Designing a nanobody against RutC

A threonine near the end of a helix sits at the heart of this site on RutC, the 3-aminoacrylate deaminase of Cronobacter sakazakii. Around it lie hydrophobic side chains and exposed backbone.

Target sequence: MPKQVIIPPGTSTPIAPFVPGTLADGVVYVSGTLPFDSANNVVYPGDPKAQTRHVLETIRRVIETAGGTMEDVTFNSIFITDWKNYAAINEIYAEFFPGDKPARFCIQCGLVKPEALVEIATVAHIGQPGGA

Starting nanobody: QVQLVESGGGLVQPGGSLRLSCAASGFTFSSNYIYGMGWFRQAPGQGLEAVAAINLILNRTYYADSVKGRFTISRDNSKNTLYLQMNSLRAEDTAVYYCAASRIAVDKDPDEYDYWGQGTLVTVSS

Structure prediction before any mutation:
Amino acid sequence: MPKQVIIPPGTSTPIAPFVPGTLADGVVYVSGTLPFDSANNVVYPGDPKAQTRHVLETIRRVIETAGGTMEDVTFNSIFITDWKNYAAINEIYAEFFPGDKPARFCIQCGLVKPEALVEIATVAHIGQPGGA
Amino acid sequence: QVQLVESGGGLVQPGGSLRLSCAASGFTFSSNYIYGMGWFRQAPGQGLEAVAAINLILNRTYYADSVKGRFTISRDNSKNTLYLQMNSLRAEDTAVYYCAASRIAVDKDPDEYDYWGQGTLVTVSS
């Protein structure tokens, strides 16, 4: 199947050449997601829990726009700016994946906005075209 | 602006067949805007009932238990038209049938559909 673009209602104009998500052969690729409001400003500066929740809610919207759920997530790439935030980020992360956990990695790195403490990129397998 | 126009309703005898059409404009079925479409019905004095739905990017379908095996949802992307093939019709299928479209892929919750057609009446009676 050709690639389909997934744009949830109310998505802001991206700050760079990307789309919120793509779908091919039942697999959704959610772009690296930062804790942005609709104007692409970082929200909740200094608050890793609120930022993580905002990021995961944004990812959930992309997956749900395509017809999937967070239970379909198979892989998360997690980028954080400071290891001191690791426990706080995991606390919120666990709320979104209470059952079978996806595979993941977590590394420390710089992000494109200095106020952003976390970025997550997600892969979800939401099913086969034409079937359940 | 999204518009949905149903056609193909009418009077039919029990056991008969009817095909409803929903001509869509303001988007294409391959656009990055509408991800779900469906058919709903409303009998006199009743609420809306989801009949069938389709995820436009996965082609995954939903059918109400009352219509499984008798109704088929389909689409023709070249005509930008959604269909509901209704076979083995029963008196209880009498209703106004509405085509609906959503900006997310949903199935049975009418509150999650953003755009609605005007409806087409199907009457199943002797």
């Amino acid at each position: 199947m050709p690639k389909q673009v997934i744009i949830p209602p109310g998505t802001s104009t991206p700050i760079a050449p990307f789309v919120p998500g793509t779908l091919a052969d039942g697999v959704v690729y959610v772009s690296g997601t930062l804790p942005f409001d609709s104007a692409n400003n970082v929200v909740y500066p200094g608050d890793p829990k609120a930022q993580t929740r905002h990021v995961l809610e944004t990812i959930r919207r992309v997956i749900e726009t395509a017809g999937g759920t967070m239970e379909d997530v198979t892989f998360n790439s997690i980028f954080i700016t400071d290891w001191k935030n690791y426990a706080a980020i995991n606390e919120i992360y666990a709320e979104f994946f209470p059952g079978d956990k996806p595979a993941r990695f977590c590394i420390q790195c710089g992000l494109v906005k200095p106020e952003a403490l976390v970025e997550i990129a997600t892969v979800a397998h939401i099913g086969q075209p034409g079937g359940a | 602006q999204v518009q949905l126009v149903e056609s193909g309703g009418g009077l039919v005898q029990p056991g008969g067949s009817l095909r409803l059409s929903c001509a869509a404009s303001g988007f294409t079925f391959s656009s990055n805007y509408i991800y779900g479409m469906g058919w709903f019905r409303q009998a006199p004095g009743q609420g809306l009932e989801a009949v069938a739905a389709i995820n436009l990017i996965l082609n995954r379908t939903y059918y109400a238990d009352s219509v499984k095996g008798r109704f088929t949802i389909s689409r023709d992307n070249s005509k930008n038209t959604l269909y509901l093939q209704m076979n083995s019709l029963r008196a209880e299928d009498t209703a106004v049938y509405y085509c609906a479209a959503s900006r997310i892929a949903v199935d049975k919750d009418p509150d999650e559909y953003d755009y609605w057609g005007q409806g087409t009446l199907v009457t199943v009676s002797s």

All structures and outcomes here are computational predictions, judged at the interface and not measured. Numbering is sequential along each chain, and residues belong to the nanobody unless marked as the target's.

All three binding loops take part. CDR1 meets target residues V5 to I7 and T65, CDR2 reaches target L23, A66 and I126, and CDR3 covers target P9 and T65. Each step mutates the working design, the best so far.

Problem: What does Y35T do in CDR1?

Solution: It is predicted to diminish binding sharply. Y35 hydrogen-bonds to the backbone of target V5 and I7 and rests against target I6 and T65. With threonine, no reliable binding arrangement emerges, probably because its hydroxyl falls short and it has no ring to fill the space. Y35 stays.

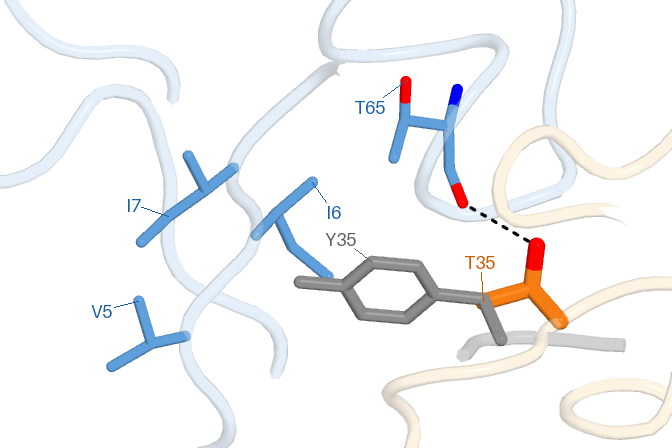
Y35T, with the old side chain gray, the new one orange, and target V5, I6, I7 and T65 blue. Throughout, dashed lines are the polar contacts of just the one model drawn; the text follows the consensus of the predictions, so the two can differ.

Problem: How does R60M fare in CDR2?

Solution: Predicted binding is greatly diminished. R60 hydrogen-bonds to the backbone of target I126 and G131, whereas the mutant's placement is uncertain. Methionine is also long, but its side chain cannot donate hydrogen bonds, which likely explains the loss. R60 is retained.

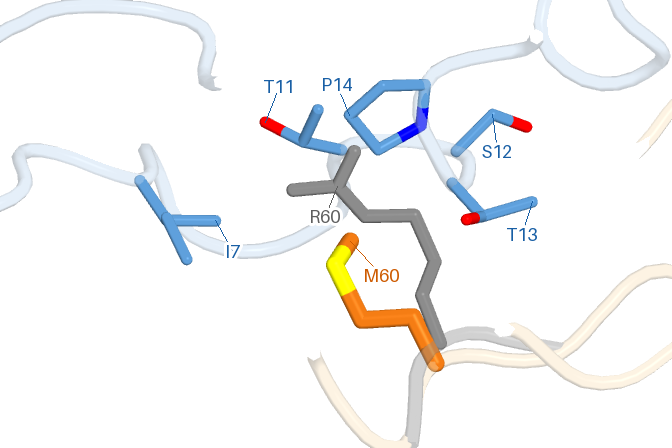
R60M, with the old binder overlaid on the new pose, near target I7 and T11 to P14.

Problem: What happens with A105K in CDR3?

Solution: The mutation is expected to diminish binding severely and is dropped. A105 forms a backbone-to-backbone hydrogen bond with target T65, while the lysine version finds no dependable fit. Such a close approach may leave little room for a long, charged side chain.

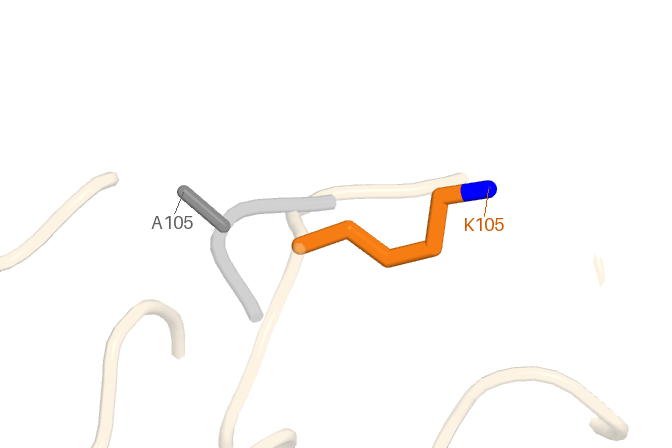
A105K, with the old binder overlaid on the new pose.

Problem: What about R103L+A105F?

Solution: Together they diminish computed binding by a wide margin, so neither is kept. The contacts of R103 with target P9 and A105 with target T65 give way to an uncertain complex. Phenylalanine may crowd the backbone bond, but this step cannot separate the two mutations.

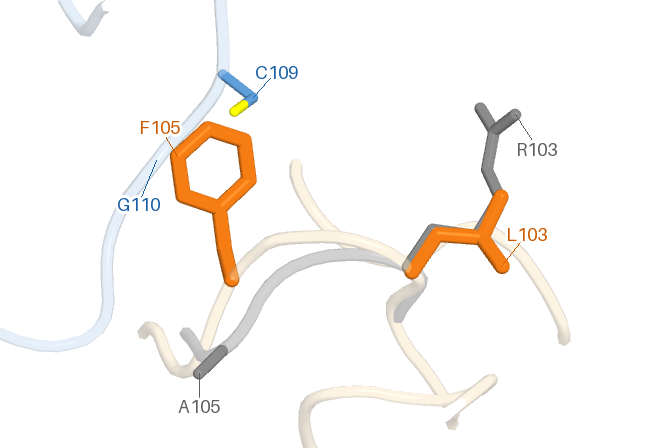
R103L+A105F, with the old binder overlaid on the new pose, near target C109 and G110.

Problem: How does CDR1 respond to N32W?

Solution: Modelled binding diminishes steeply. N32 lies against target V5, and although tryptophan might seem a natural partner for valine, the mutant has no well-defined position. The double ring may simply be too large here. N32 remains.

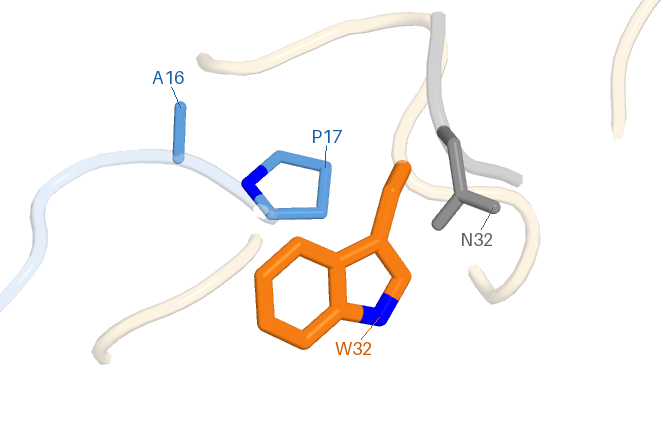
N32W, with the old binder overlaid on the new pose, near target A16 and P17.

Problem: What does R103Y bring?

Solution: It is predicted to diminish binding greatly and is set aside. R103 leans on target P9, and aromatic rings often stack well on proline, yet tyrosine yields no credible complex. Arginine's flexibility or charge may matter, though the contact alone does not say which.

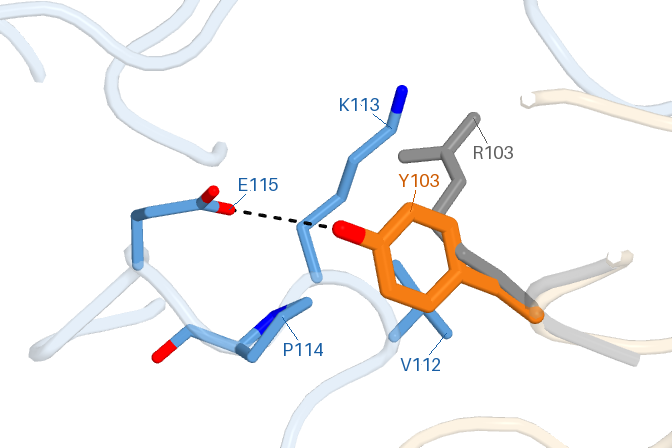
R103Y, with the old binder overlaid on the new pose, near target V112 to E115.

Problem: And next door, I104W?

Solution: Expected binding is heavily diminished. I104 nestles against target P9 and T65, but with tryptophan the nanobody cannot be placed reliably. Both side chains are hydrophobic, so size and shape are the likelier issue. I104 stays.

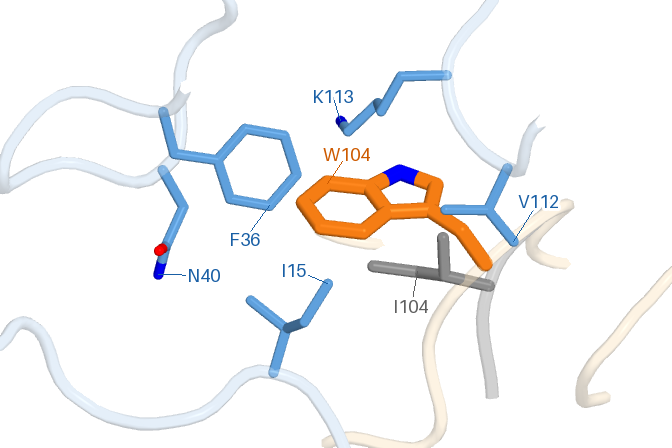
I104W, with the old binder overlaid on the new pose, near target I15, F36, N40, V112 and K113.

Problem: What comes of I57L+E112K?

Solution: The pair is predicted to boost binding and enters the working design. L57 touches target Q4, L23 and A66, just as I57 did, while position 112 in CDR3 makes no lasting target contact before or after. Leucine's branching may suit this largely nonpolar patch better, or the charge reversal may help indirectly. Neither mutation can take the credit alone.

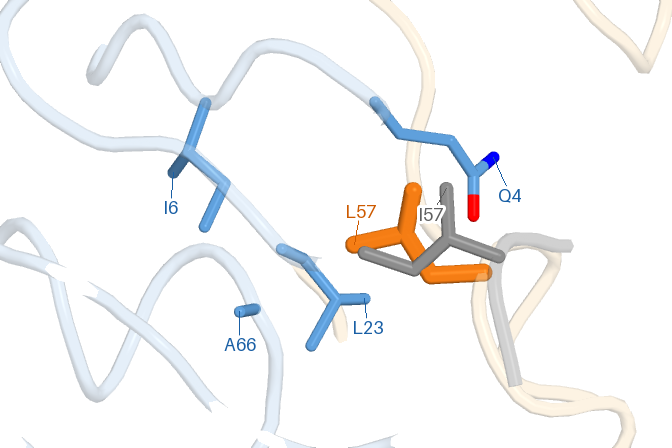
I57L beside target Q4, I6, L23 and A66.

Problem: What is the effect of N55S?

Solution: It strongly diminishes predicted binding. N55 hydrogen-bonds to the backbone of target A66, and the serine variant lacks a convincing fit. Serine can form hydrogen bonds too, but is probably too short for this one. The working design keeps N55.

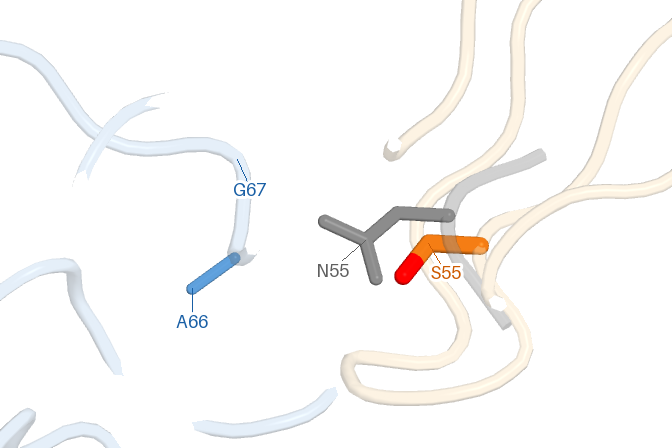
N55S beside target A66 and G67.

Problem: How about N59D, in the same loop?

Solution: A slight boost to binding is predicted, and D59 is carried forward. Neither asparagine nor aspartate holds a consistent target contact here. The mutation adds negative charge with little change in shape, but the contacts do not explain the gain.

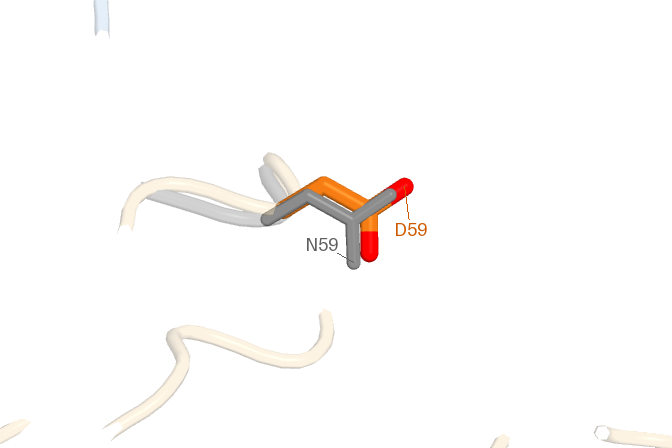
A close-up of N59D.

Problem: Where does A105T lead?

Solution: It is computed to diminish binding drastically and is discarded. In the working design, A105 touches target A66 as well as bonding to the backbone of target T65. Threonine leaves the complex unresolved. Along with the lysine and phenylalanine variants, this suggests that even modest extra bulk fits poorly.

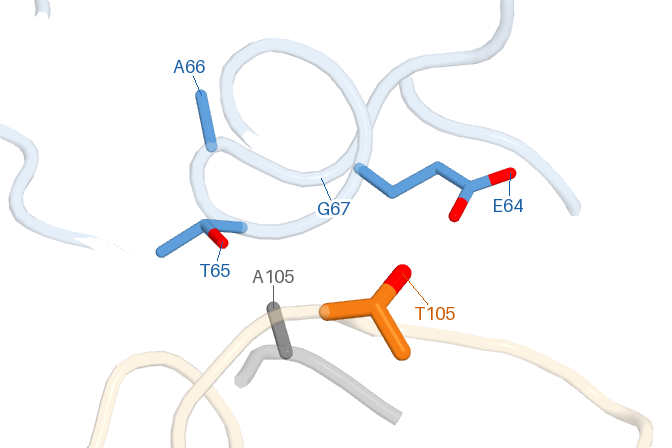
A105T beside target E64 to G67.

Problem: What does T61H change?

Solution: Predicted binding is about level, so T61 stays. Neither side chain engages the target steadily. Elsewhere, Y33 gains contact with target V5 and I7, and the L57 backbone gains a hydrogen bond to target Q4, while N32 loses touch with target V5. The reshuffle brings no clear advantage.

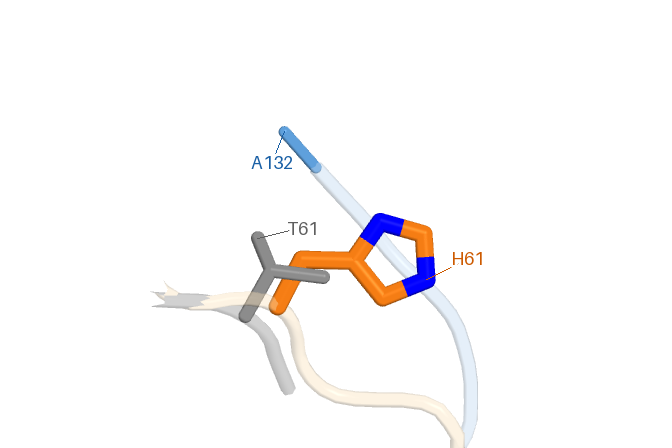
T61H beside target A132.

Problem: How does Y35E+L58W turn out?

Solution: The combination greatly diminishes modelled binding and is rejected. Y35 had bridged target V5 to I7 and T65, and L58 had rested on target L23 and I126. The mutant has no trustworthy placement. Glutamate lacks tyrosine's ring and donor hydroxyl, and tryptophan may overfill leucine's spot, so either or both could be responsible.

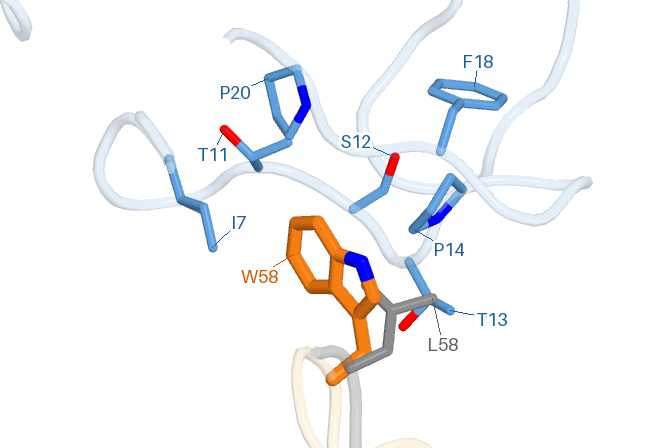
L58W, with the old binder overlaid on the new pose, near target I7, T11 to P14, F18 and P20.

Problem: What follows from L57Y+L58V?

Solution: Binding is predicted to diminish sharply, and both leucines remain. Between them they cover target Q4, L23, A66 and I126, whereas their replacements give no settled interface. Tyrosine may be too bulky or valine too short, but their effects are not separated.

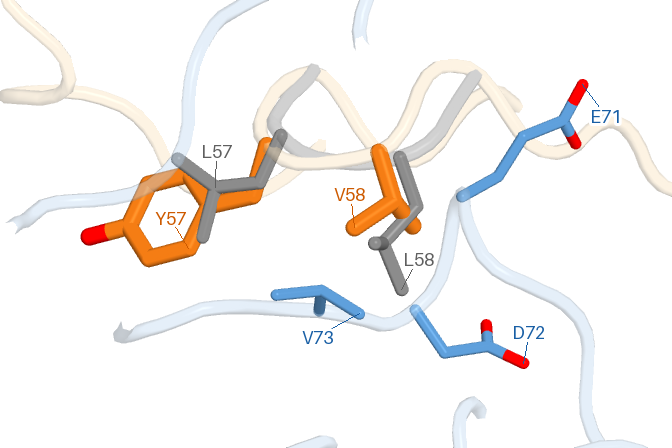
L57Y+L58V, with the old binder overlaid on the new pose, near target E71, D72 and V73.

Problem: What does S31G do in CDR1?

Solution: It boosts predicted binding and joins the working design. Position 31 has no persistent target contact as serine or glycine, so direct contacts offer no explanation. Glycine's backbone freedom may help the loop carrying N32 and Y35 sit comfortably.

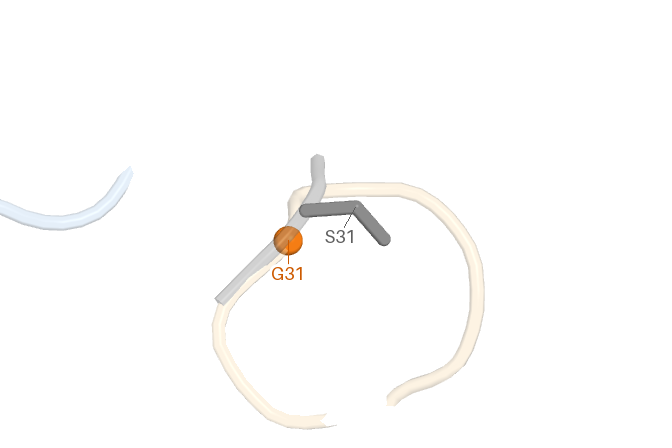
A close-up of S31G.

The best design overall carries S31G+I57L+N59D+E112K. It is predicted to bind far better than the starting nanobody, with moderate confidence in the modelled interface.

Final sequence: QVQLVESGGGLVQPGGSLRLSCAASGFTFSGNYIYGMGWFRQAPGQGLEAVAAINLLLDRTYYADSVKGRFTISRDNSKNTLYLQMNSLRAEDTAVYYCAASRIAVDKDPDKYDYWGQGTLVTVSS

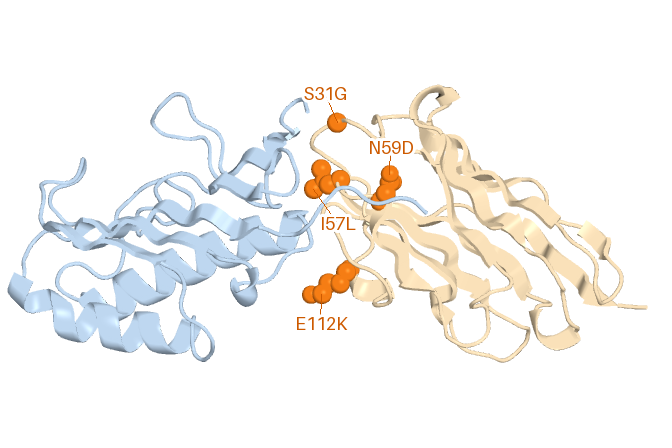
The whole final complex, with the target pale blue, the binder pale orange, and side chains that differ from the start as orange spheres.

What does RutC want from a binder? The predictions favor side chains that can reach and hydrogen-bond to its backbone: Y35 to target V5 and I7, N55 to target A66, and R60 to target I126. They favor medium-sized aliphatic residues for packing, with L57 and L58 around target L23, and I104 against target P9 and T65. The nanobody's own backbone also contributes, joining L58 to target G130 and the small A105 to target T65. Compact N32 and flexible R103 complete the interface.

The predictions argue against new aromatic bulk at these contacts, larger residues at position 105, and shortening or removing the hydrogen-bond donors. They favor keeping the contact chemistry intact and seeking gains through conservative swaps and positions outside direct contact.